The starting design is a 118-residue nanobody that lies across a patch of loops on a pentapeptide repeat protein from Microseira wollei.

Target sequence: MLNNADLRNAQLDGVKLVIADLSNADLTHASWRKAKLMGAILRDSNLSGADLSYADLSDADLRNAKLVGAKLVGANLSAADLSGADLSGANLEGAELSDAKL

Starting nanobody: QVQLVETGGGLVQPGGSLKLSCAASGSTSSIRMTGWYRQAPGKQRELVATMTRAGSIYSEDSVKGRFTISRDNAKNTVYLQMNSLKPEDTAVYYCNAYVNGPEIYFYWGQGTQVTVSS

Predicted complex (target, then binder):
């Protein structure tokens, strides 16, 4: 129950938020390195400047999320829904994007 | 539009094993994750283990190394192999399917009782 949450600059490396509702959350500049976010609901969230390197975002709902300048190095985005997401300036080096919707 | 039927619960001694099955029917191609929750008397329902359509697996720390989630896609069935059972594992185990379309839906089975005798 973290929809609409304000988690700006939060230190959340390695957290387990599987199927968590983070819709419309402000997650700018939060650190999520290696987080378990499988199936997480991140619709309309703001992840700009966030560090999601090596996070598992498989099957996550990222529709209309802001990911401007986000670090997604080595992230698992398999089957994630990124429709309408803003990935301007995002670093996707080594990310897994099999079956993702863009 | 998704129906889930759990089987495989029962009474077992500490240290024993059970394998739960969750058979899905209906609009199963829309399922994004299938997993297992449990609810002990007087407790909140908690996630035990889940598997994404992409094959990623999550298990709670309390069951890691003892419980293994697996699936048979041809049968639309997800399994929970439960080894080294403890009295604290006693609960009703529910199958859950997460469907993500224009709206998000969670479908639940009726549950299967697992009892580990003290």
């Amino acid at each position: 129950m973290l929809n609409n949450a304000d988690l700006r600059n939060a230190q959340l490396d390695g957290v387990k938020l599987v199927i968590a509702d983070l819709s419309n959350a402000d997650l700018t500049h939060a650190s999520w390195r290696k987080a378990k976010l499988m199936g997480a609901i991140l619709r309309d969230s703001n992840l700009s400047g966030a560090d999601l390197s090596y996070a598992d975002l498989s099957d996550a709902d990222l529709r209309n999320a802001k990911l401007v300048g986000a670090k997604l190095v080595g992230a698992n985005l398999s089957a994630a829904d990124l429709s309408g997401a803003d990935l301007s300036g995002a670093n996707l080096e080594g990310a897994e994007l099999s079956d993702a919707k863009l | 539009q998704v129906q889930l039927v759990e089987t495989g619960g029962g009474l077992v001694q500490p240290g024993g094993s059970l394998k739960l099955s969750c058979a899905a029917s209906g609009s199963t191609s829309s399922i994004r994750m299938t997993g297992w929750y449990r609810q002990a008397p007087g407790k909140q329902r908690e996630l035990v283990a889940t598997m994404t359509r992409a094959g990623s697996i999550y298990s709670e720390d309390s069951v890691k190394g003892r419980f293994t989630i697996s699936r048979d896609n041809a049968k639309n069935t997800v399994y929970l192999q439960m080894n080294s059972l403890k009295p604290e594992d006693t609960a009703v185990y529910y199958c859950n399917a997460y469907v993500n379309g224009p709206e998000i839906y969670f479908y639940w089975g009726q549950g299967t009782q697992v009892t580990v005798s003290s």

Numbering runs sequentially along each chain, not by an antibody scheme. Every structure and every effect on binding described here is a computational prediction, not a measurement.

The nanobody's Met33, Leu47, Tyr58, Ile104 and Phe106 cover a greasy strip formed by target Val18, Ile19, Met38 and Ile41. Target Asp59 pairs with Arg32 of CDR1 and takes hydrogen bonds from CDR2, while CDR3 reaches target Arg43 and Arg63. Each trial is compared with the reference, the best design up to that point. Target residues are labelled as such, and all others belong to the nanobody.

## Trial 1: Thr52Phe + Ala54Ser

In CDR2, Thr52 rests against target Met38 and Asp59 and hydrogen-bonds to the latter, as does the backbone of Ala54. The modelled interface improves greatly, and this design becomes the reference.

Phe52 spreads over target Ile19, Met38, Gly39 and Asp59, and Ser54 hydrogen-bonds to that aspartate. The pose shifts, with Arg32 leaving target Asp59 for salt bridges to target Asp61 and Asp81, despite nearing the positive target Arg63. The ring probably buries more of the greasy strip while serine satisfies the carboxylate, though their contributions cannot be separated.

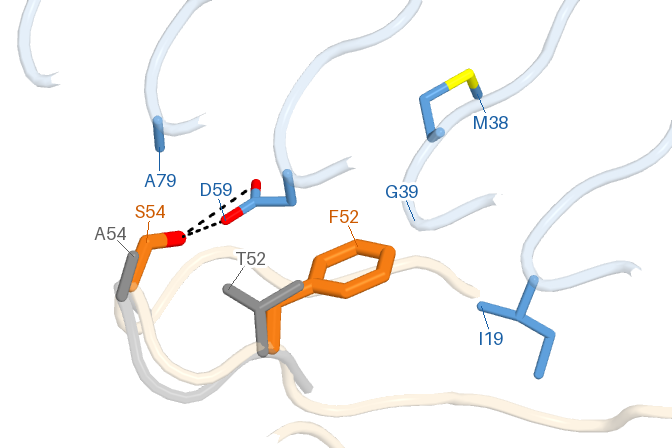
Thr52Phe + Ala54Ser, with old side chains in gray, new ones in orange and target Ile19, Met38, Gly39, Asp59 and Ala79 in blue. Here and below, any dashes link polar atoms that lie close in one sampled model; only those that persist from model to model count as bonds in the text.

## Trial 2: Tyr58Leu + Tyr98Phe

In the reference, Tyr58 hydrogen-bonds to target Lys16 and lies on target Val18 and Met38. Tyr98, in CDR3, leans on target Ile41 and Asp61 and hydrogen-bonds to the aspartate. The modelled interaction gets much weaker, and no reliable pose emerges. Both edits remove a hydroxyl that had a charged partner, so greasy contact alone may be insufficient at one or both sites.

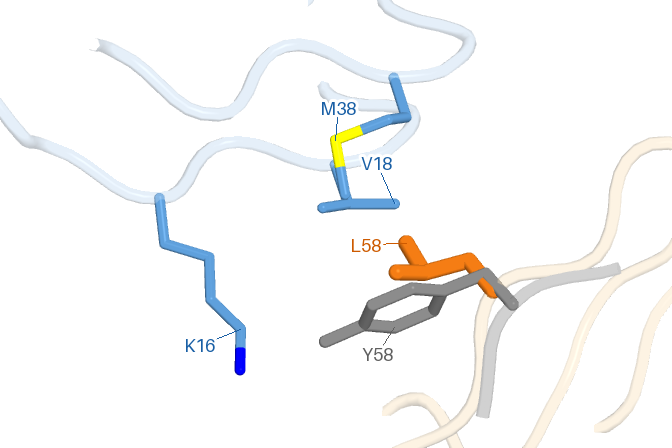
Tyr58Leu beside target Lys16, Val18 and Met38.

## Trial 3: Asn100Gln + Glu103Gly

Asn100 hydrogen-bonds to target Arg63, whereas Glu103 has no lasting partner. With these CDR3 edits the modelled interface deteriorates. Gln100 rests on target Arg63 without the hydrogen bond, and Gly103 only grazes target Arg43. Arg32 also loses its salt bridge to target Asp61, and Tyr98 its packing there. A longer amide or a floppier loop could be unsettling the neighbours.

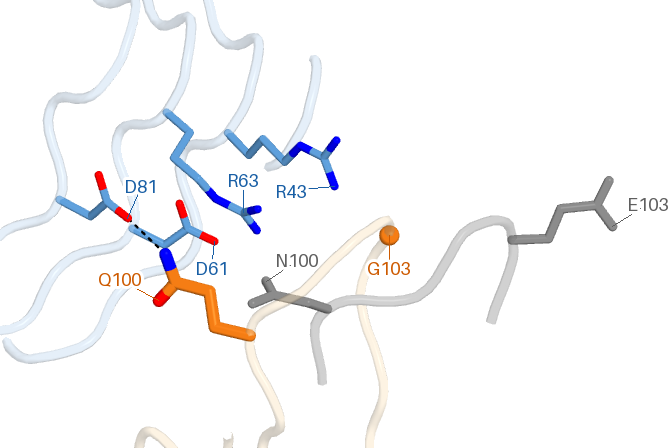
Asn100Gln + Glu103Gly near target Arg43, Asp61, Arg63 and Asp81.

## Trial 4: Arg32Asn + Tyr58Met

Arg32 bridges target Asp61 and Asp81, while Tyr58 meets target Lys16, Val18 and Met38. The result is a far weaker modelled interaction with no trustworthy placement. Asparagine lacks arginine's charge and reach, and methionine has neither ring nor hydroxyl, so both ends of the interface probably suffer.

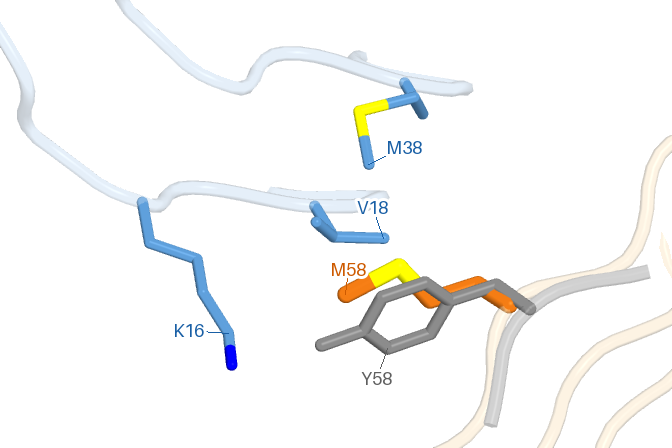
Tyr58Met with target Lys16, Val18 and Met38.

## Trial 5: Arg32Gly + Phe52Ile

These edits replace the arginine paired with target Asp61 and Asp81 and the ring covering target Ile19, Met38 and Gly39. The modelled interface deteriorates sharply, leaving the pose uncertain. Glycine offers the carboxylates no side chain, and branched isoleucine probably cannot reproduce the ring's broad, flat contact.

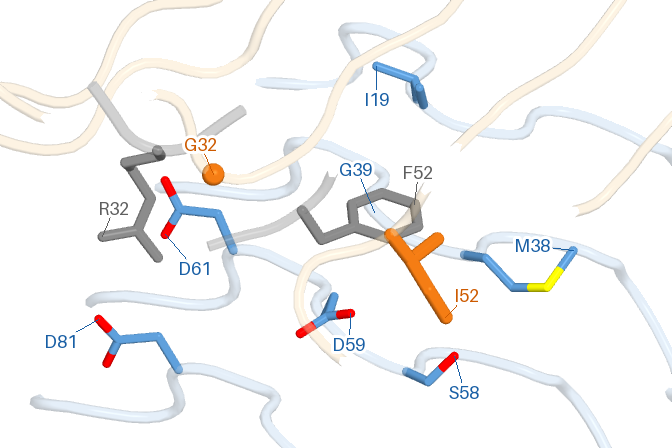
Arg32Gly + Phe52Ile among target Ile19, Met38, Gly39, Asp59, Asp61 and Asp81.

## Trial 6: Arg32Met + Ser56Leu

Arg32 holds target Asp61 and Asp81, and Ser56 just brushes target Asp59. Here the modelled interaction becomes much weaker, without a dependable pose. Methionine keeps much of arginine's length but none of its charge, which suggests that reach is not enough. Leucine beside a carboxylate may add a penalty of its own.

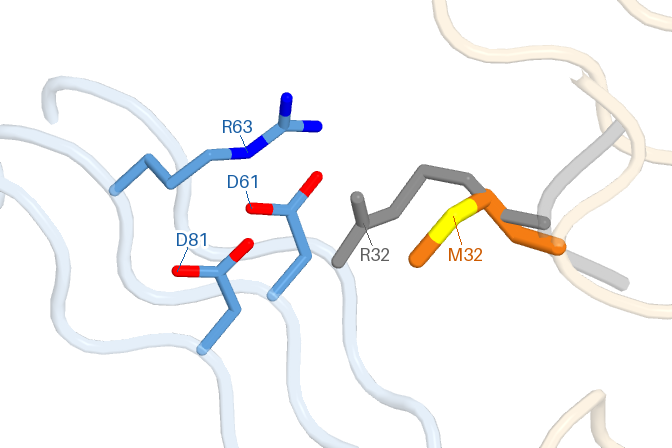
Arg32Met facing target Asp61, Arg63 and Asp81.

## Trial 7: Ser54Ala + Tyr58Phe

Ser54 hydrogen-bonds to target Asp59 and Tyr58 to target Lys16, and each edit simply deletes a hydroxyl. A large deterioration of the modelled interface follows, and the nanobody cannot be placed with confidence. Since the ring at 58 survives, the likely cost is in polar bonding, although either hydroxyl could be responsible.

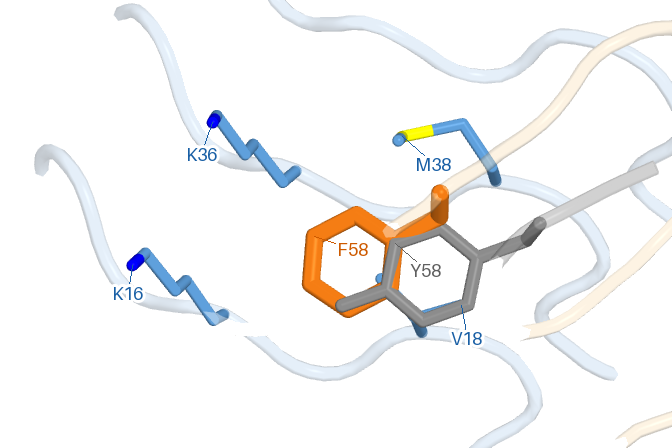
Tyr58Phe next to target Lys16, Val18, Lys36 and Met38.

## Trial 8: Phe52Leu + Tyr98Arg

Phe52 covers target Ile19, Met38, Gly39 and Asp59, and Tyr98 sits on target Ile41 and Asp61. The modelled interaction gets far weaker.

In a shifted pose, Leu52 keeps only target Met38 and Asp59. Arg98 lies on target Gly39 and Ile41 and bonds to the glycine's backbone instead of pairing with target Asp61. Arg32 loses its salt bridges, and new backbone hydrogen bonds from CDR2 and CDR3 apparently do not compensate.

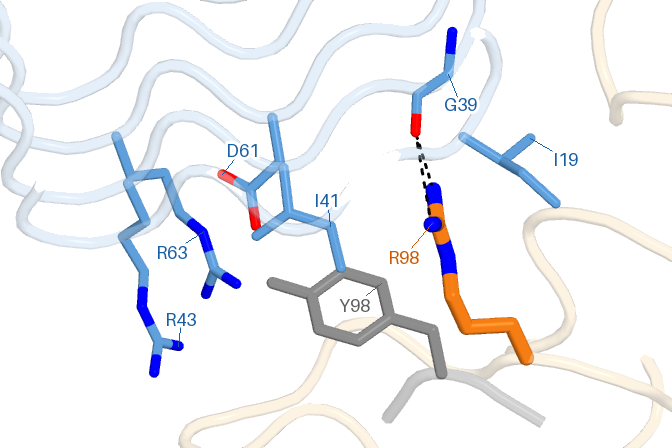
Tyr98Arg amid target Ile19, Gly39, Ile41, Arg43, Asp61 and Arg63.

## Trial 9: Phe52Gln + Ser56Arg

Polar side chains replace the ring over target Ile19 and Met38 and the serine at the edge of target Asp59. The modelled interface deteriorates.

Gln52 hydrogen-bonds to target Ser58 and Asp59, and Arg56 forms a salt bridge with target Asp56. The pose moves, and Arg32 returns to target Asp59 as in the starting design. The new polar contacts seem to be worth less than the ring's packing and the arrangement that accompanies it.

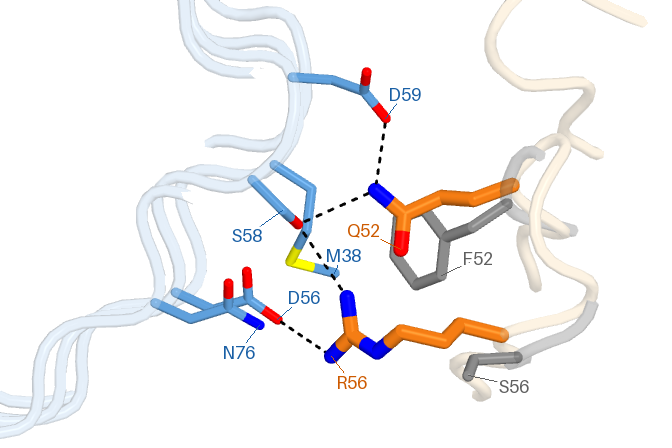
Phe52Gln + Ser56Arg with target Met38, Asp56, Ser58, Asp59 and Asn76.

## Trial 10: Asn100Ile + Tyr105Arg

Asn100 bonds to target Arg63, and Tyr105 lies against target Arg43. This pair gives a weaker modelled interaction. Ile100 scarcely meets target Arg63, Arg105 finds no stable partner, and Arg32 trades its salt bridges for hydrogen bonds to the backbone of target Asp59 and Ala60. A greasy group and a positive charge are probably both poor company for the target's arginines.

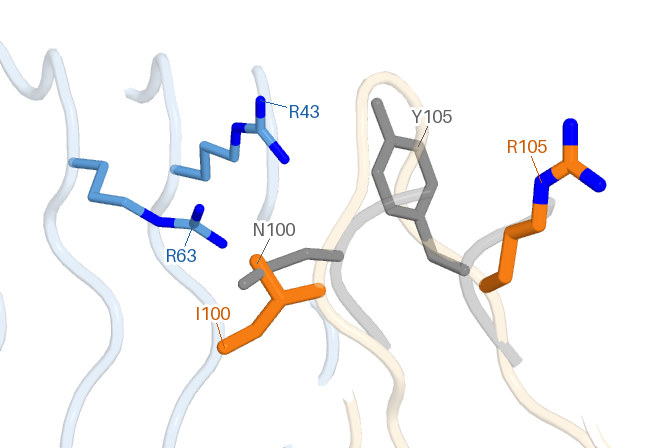
Asn100Ile + Tyr105Arg opposite target Arg43 and Arg63.

## Trial 11: Phe52Ile + Tyr105Lys

Phe52 sits over target Ile19, Met38 and Gly39, and Tyr105 against target Arg43. The modelled interface deteriorates severely, with no credible pose. Isoleucine at 52 now fares badly even with Arg32 present, which again points to the ring, though lysine near target Arg43 could also be repelled.

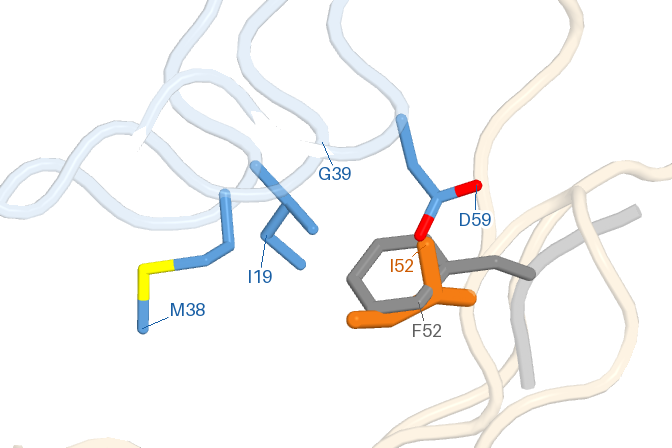
Phe52Ile over target Ile19, Met38, Gly39 and Asp59.

## Trial 12: Thr50Asn + Tyr98Trp

Thr50 makes only glancing contact with target Ile19, while Tyr98 touches target Ile41 and bonds to target Asp61. The modelled interaction is much weaker, and no settled pose is found. Tryptophan may be too bulky and cannot put a donor where the hydroxyl was, while asparagine brings an amide close to the greasy strip.

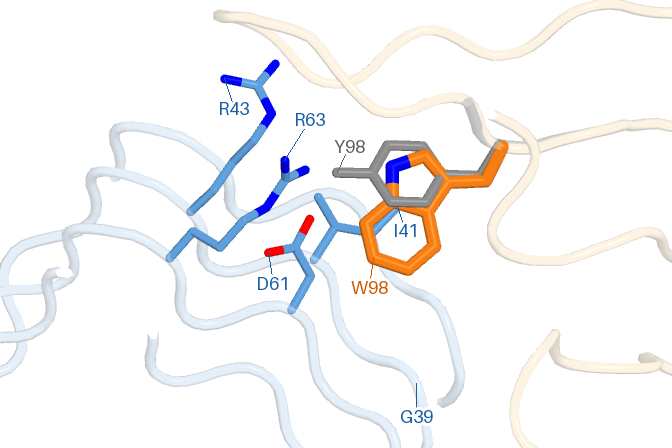
Tyr98Trp near target Gly39, Ile41, Arg43, Asp61 and Arg63.

## Trial 13: Phe52Tyr + Ser54Lys

Phe52 lies between the greasy strip and target Asp59, to which Ser54 hydrogen-bonds. The modelled interface deteriorates markedly, and the placement becomes unreliable. The old contacts do not readily explain this, since tyrosine keeps the ring and lysine could pair with an aspartate. There may be no room for the added hydroxyl, or lysine may overshoot.

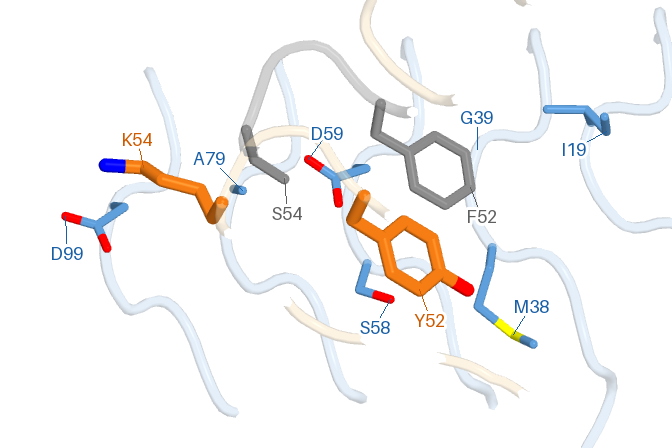
Phe52Tyr + Ser54Lys with target Ile19, Met38, Gly39, Asp59 and Asp99.

## Trial 14: Arg32Tyr + Tyr98Phe

Arg32 and Tyr98 both engage target Asp61, and the arginine also reaches target Asp81. Once they are replaced, the modelled interaction gets far weaker and the pose is undetermined. Removing a positive charge and a hydroxyl together probably leaves target Asp61 poorly satisfied.

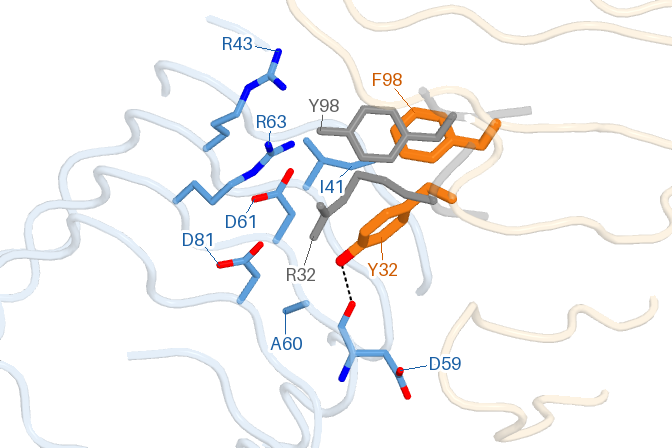
Arg32Tyr + Tyr98Phe around target Ile41, Asp61, Arg63 and Asp81.

## Trial 15: Met33Val + Tyr58Leu

Met33 fits against target Ile19, Gly39 and Ile41, and Tyr58 against target Lys16, Val18 and Met38. The modelled interface deteriorates heavily, with no convincing pose. Both replacements are hydrophobic but smaller, so they probably leave gaps along the strip, and leucine cannot hydrogen-bond to the lysine.

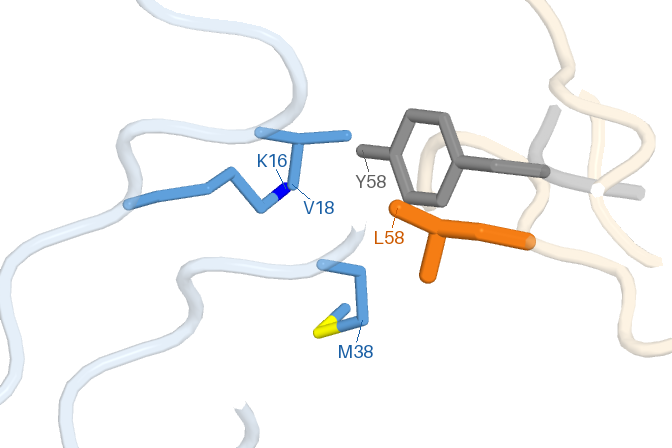
Tyr58Leu alongside target Lys16, Val18 and Met38.

## Trial 16: Tyr98Arg + Asn100Arg

Tyr98 hydrogen-bonds to target Asp61, and Asn100 to target Arg63. With arginine at both positions, the modelled interaction weakens. The pose shifts, Arg98 bonds to the backbone of target Ile19 and Gly39, and Arg100 has no persistent contact. As in trial 8, Arg32 loses its salt bridges. Extra positive charge may be unwelcome so close to Arg32 and the target's own arginines.

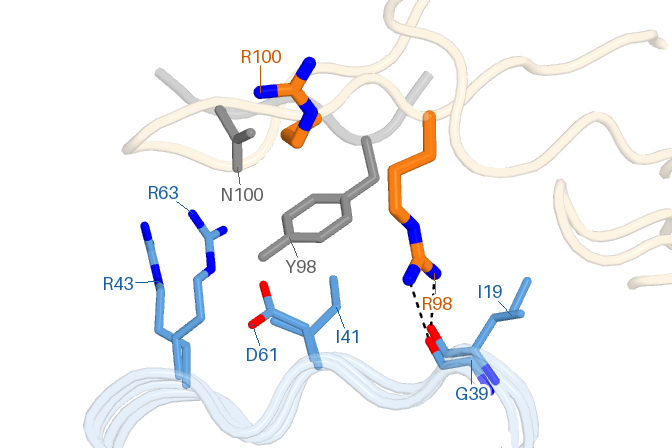
Tyr98Arg + Asn100Arg near target Ile19, Gly39, Ile41, Arg43, Asp61 and Arg63.

## Trial 17: Ser54Arg + Tyr58Trp

Ser54 bonds to target Asp59, while Tyr58 bonds to target Lys16 and covers target Val18 and Met38. The modelled interface deteriorates. Arg54 reaches out to target Ala79 and forms a salt bridge with target Asp99, but Trp58 retains only target Val18, and Tyr105 comes off target Arg43. The outlying salt bridge apparently does not repay the lost contacts.

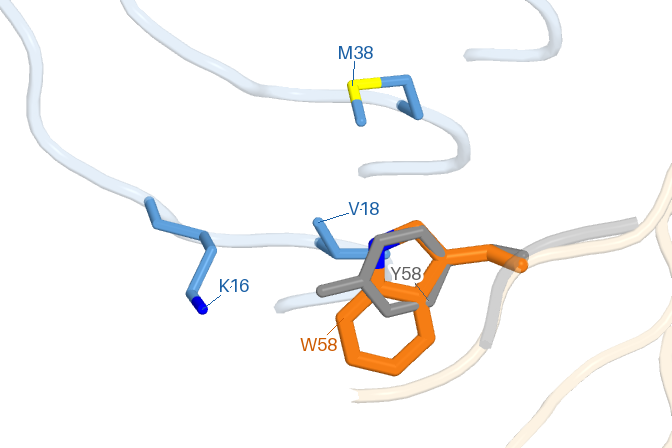
Tyr58Trp beside target Lys16, Val18 and Met38.

## Trial 18: Ser56His + Tyr105Pro

Ser56 only skims target Asp59, and Tyr105 rests on target Arg43. The modelled interaction gets stronger, making this the new reference.

His56 both hydrogen-bonds to target Asp59 and lies against it. Pro105 hardly contacts target Arg43, and Met33 slips off target Gly39. Histidine probably supplies a donor with better reach than serine, and proline may stiffen CDR3, but neither edit is tested alone.

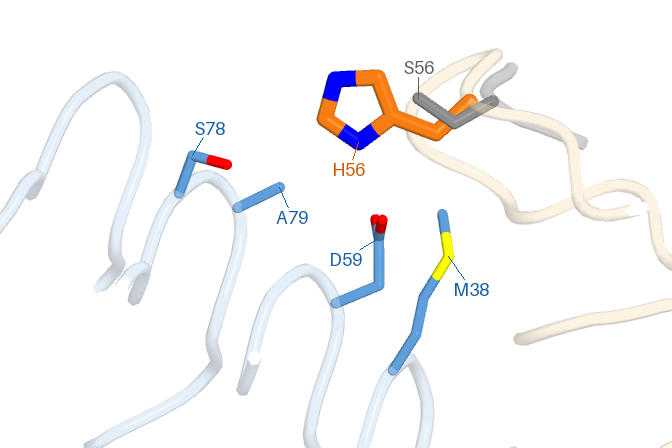
Ser56His with target Met38, Asp59, Ser78 and Ala79.

## The final design

The best design overall carries Thr52Phe + Ala54Ser + Ser56His + Tyr105Pro. Its modelled interaction is far stronger than that of the starting design, although confidence in the interface is only moderate.

Final nanobody: QVQLVETGGGLVQPGGSLKLSCAASGSTSSIRMTGWYRQAPGKQRELVATMFRSGHIYSEDSVKGRFTISRDNAKNTVYLQMNSLKPEDTAVYYCNAYVNGPEIPFYWGQGTQVTVSS

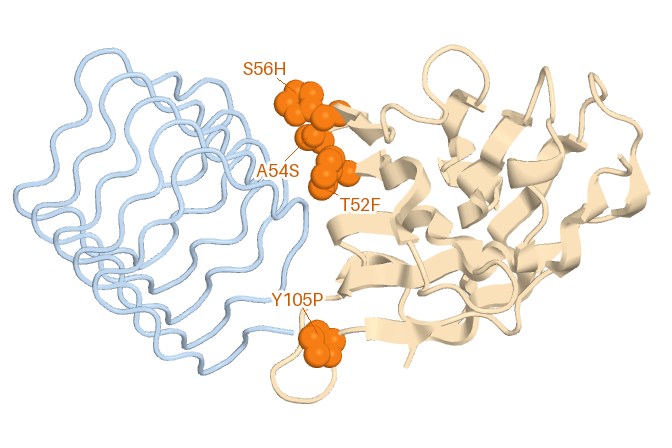
The final complex, with the target in pale blue, the nanobody in pale orange and side chains that differ from the start as orange spheres.

## What the target wants

Because the edits come in pairs, the preferences of individual positions are inferences. The predictions favor broad hydrophobic cover of target Val18, Ile19, Met38, Gly39 and Ile41. Phenylalanine at 52 is central to it, supported by Met33, Tyr37, Leu47 and Phe106. Tyrosines suit 58 and 98, where the ring can lie on the strip while the hydroxyl meets a charged neighbour: target Lys16 for Tyr58, and target Asp61 and Arg43 for Tyr98. Framework Glu60 also pairs with target Lys16.

Along the acidic side, the predictions favor arginine at 32 for target Asp61 and Asp81, and compact donors, serine at 54 and histidine at 56, for target Asp59. Asparagine fares best of the residues tried at 100, while 105 can do without a ring.

They disfavor neutral replacements for Arg32, aliphatic or polar substitutes for Phe52, removal of the tyrosine hydroxyls, and added positive charge in CDR3 near target Arg43 and Arg63. Long basic side chains in CDR2 can find new salt bridges at the margin, but in these models those do not make up for contacts given up at the centre.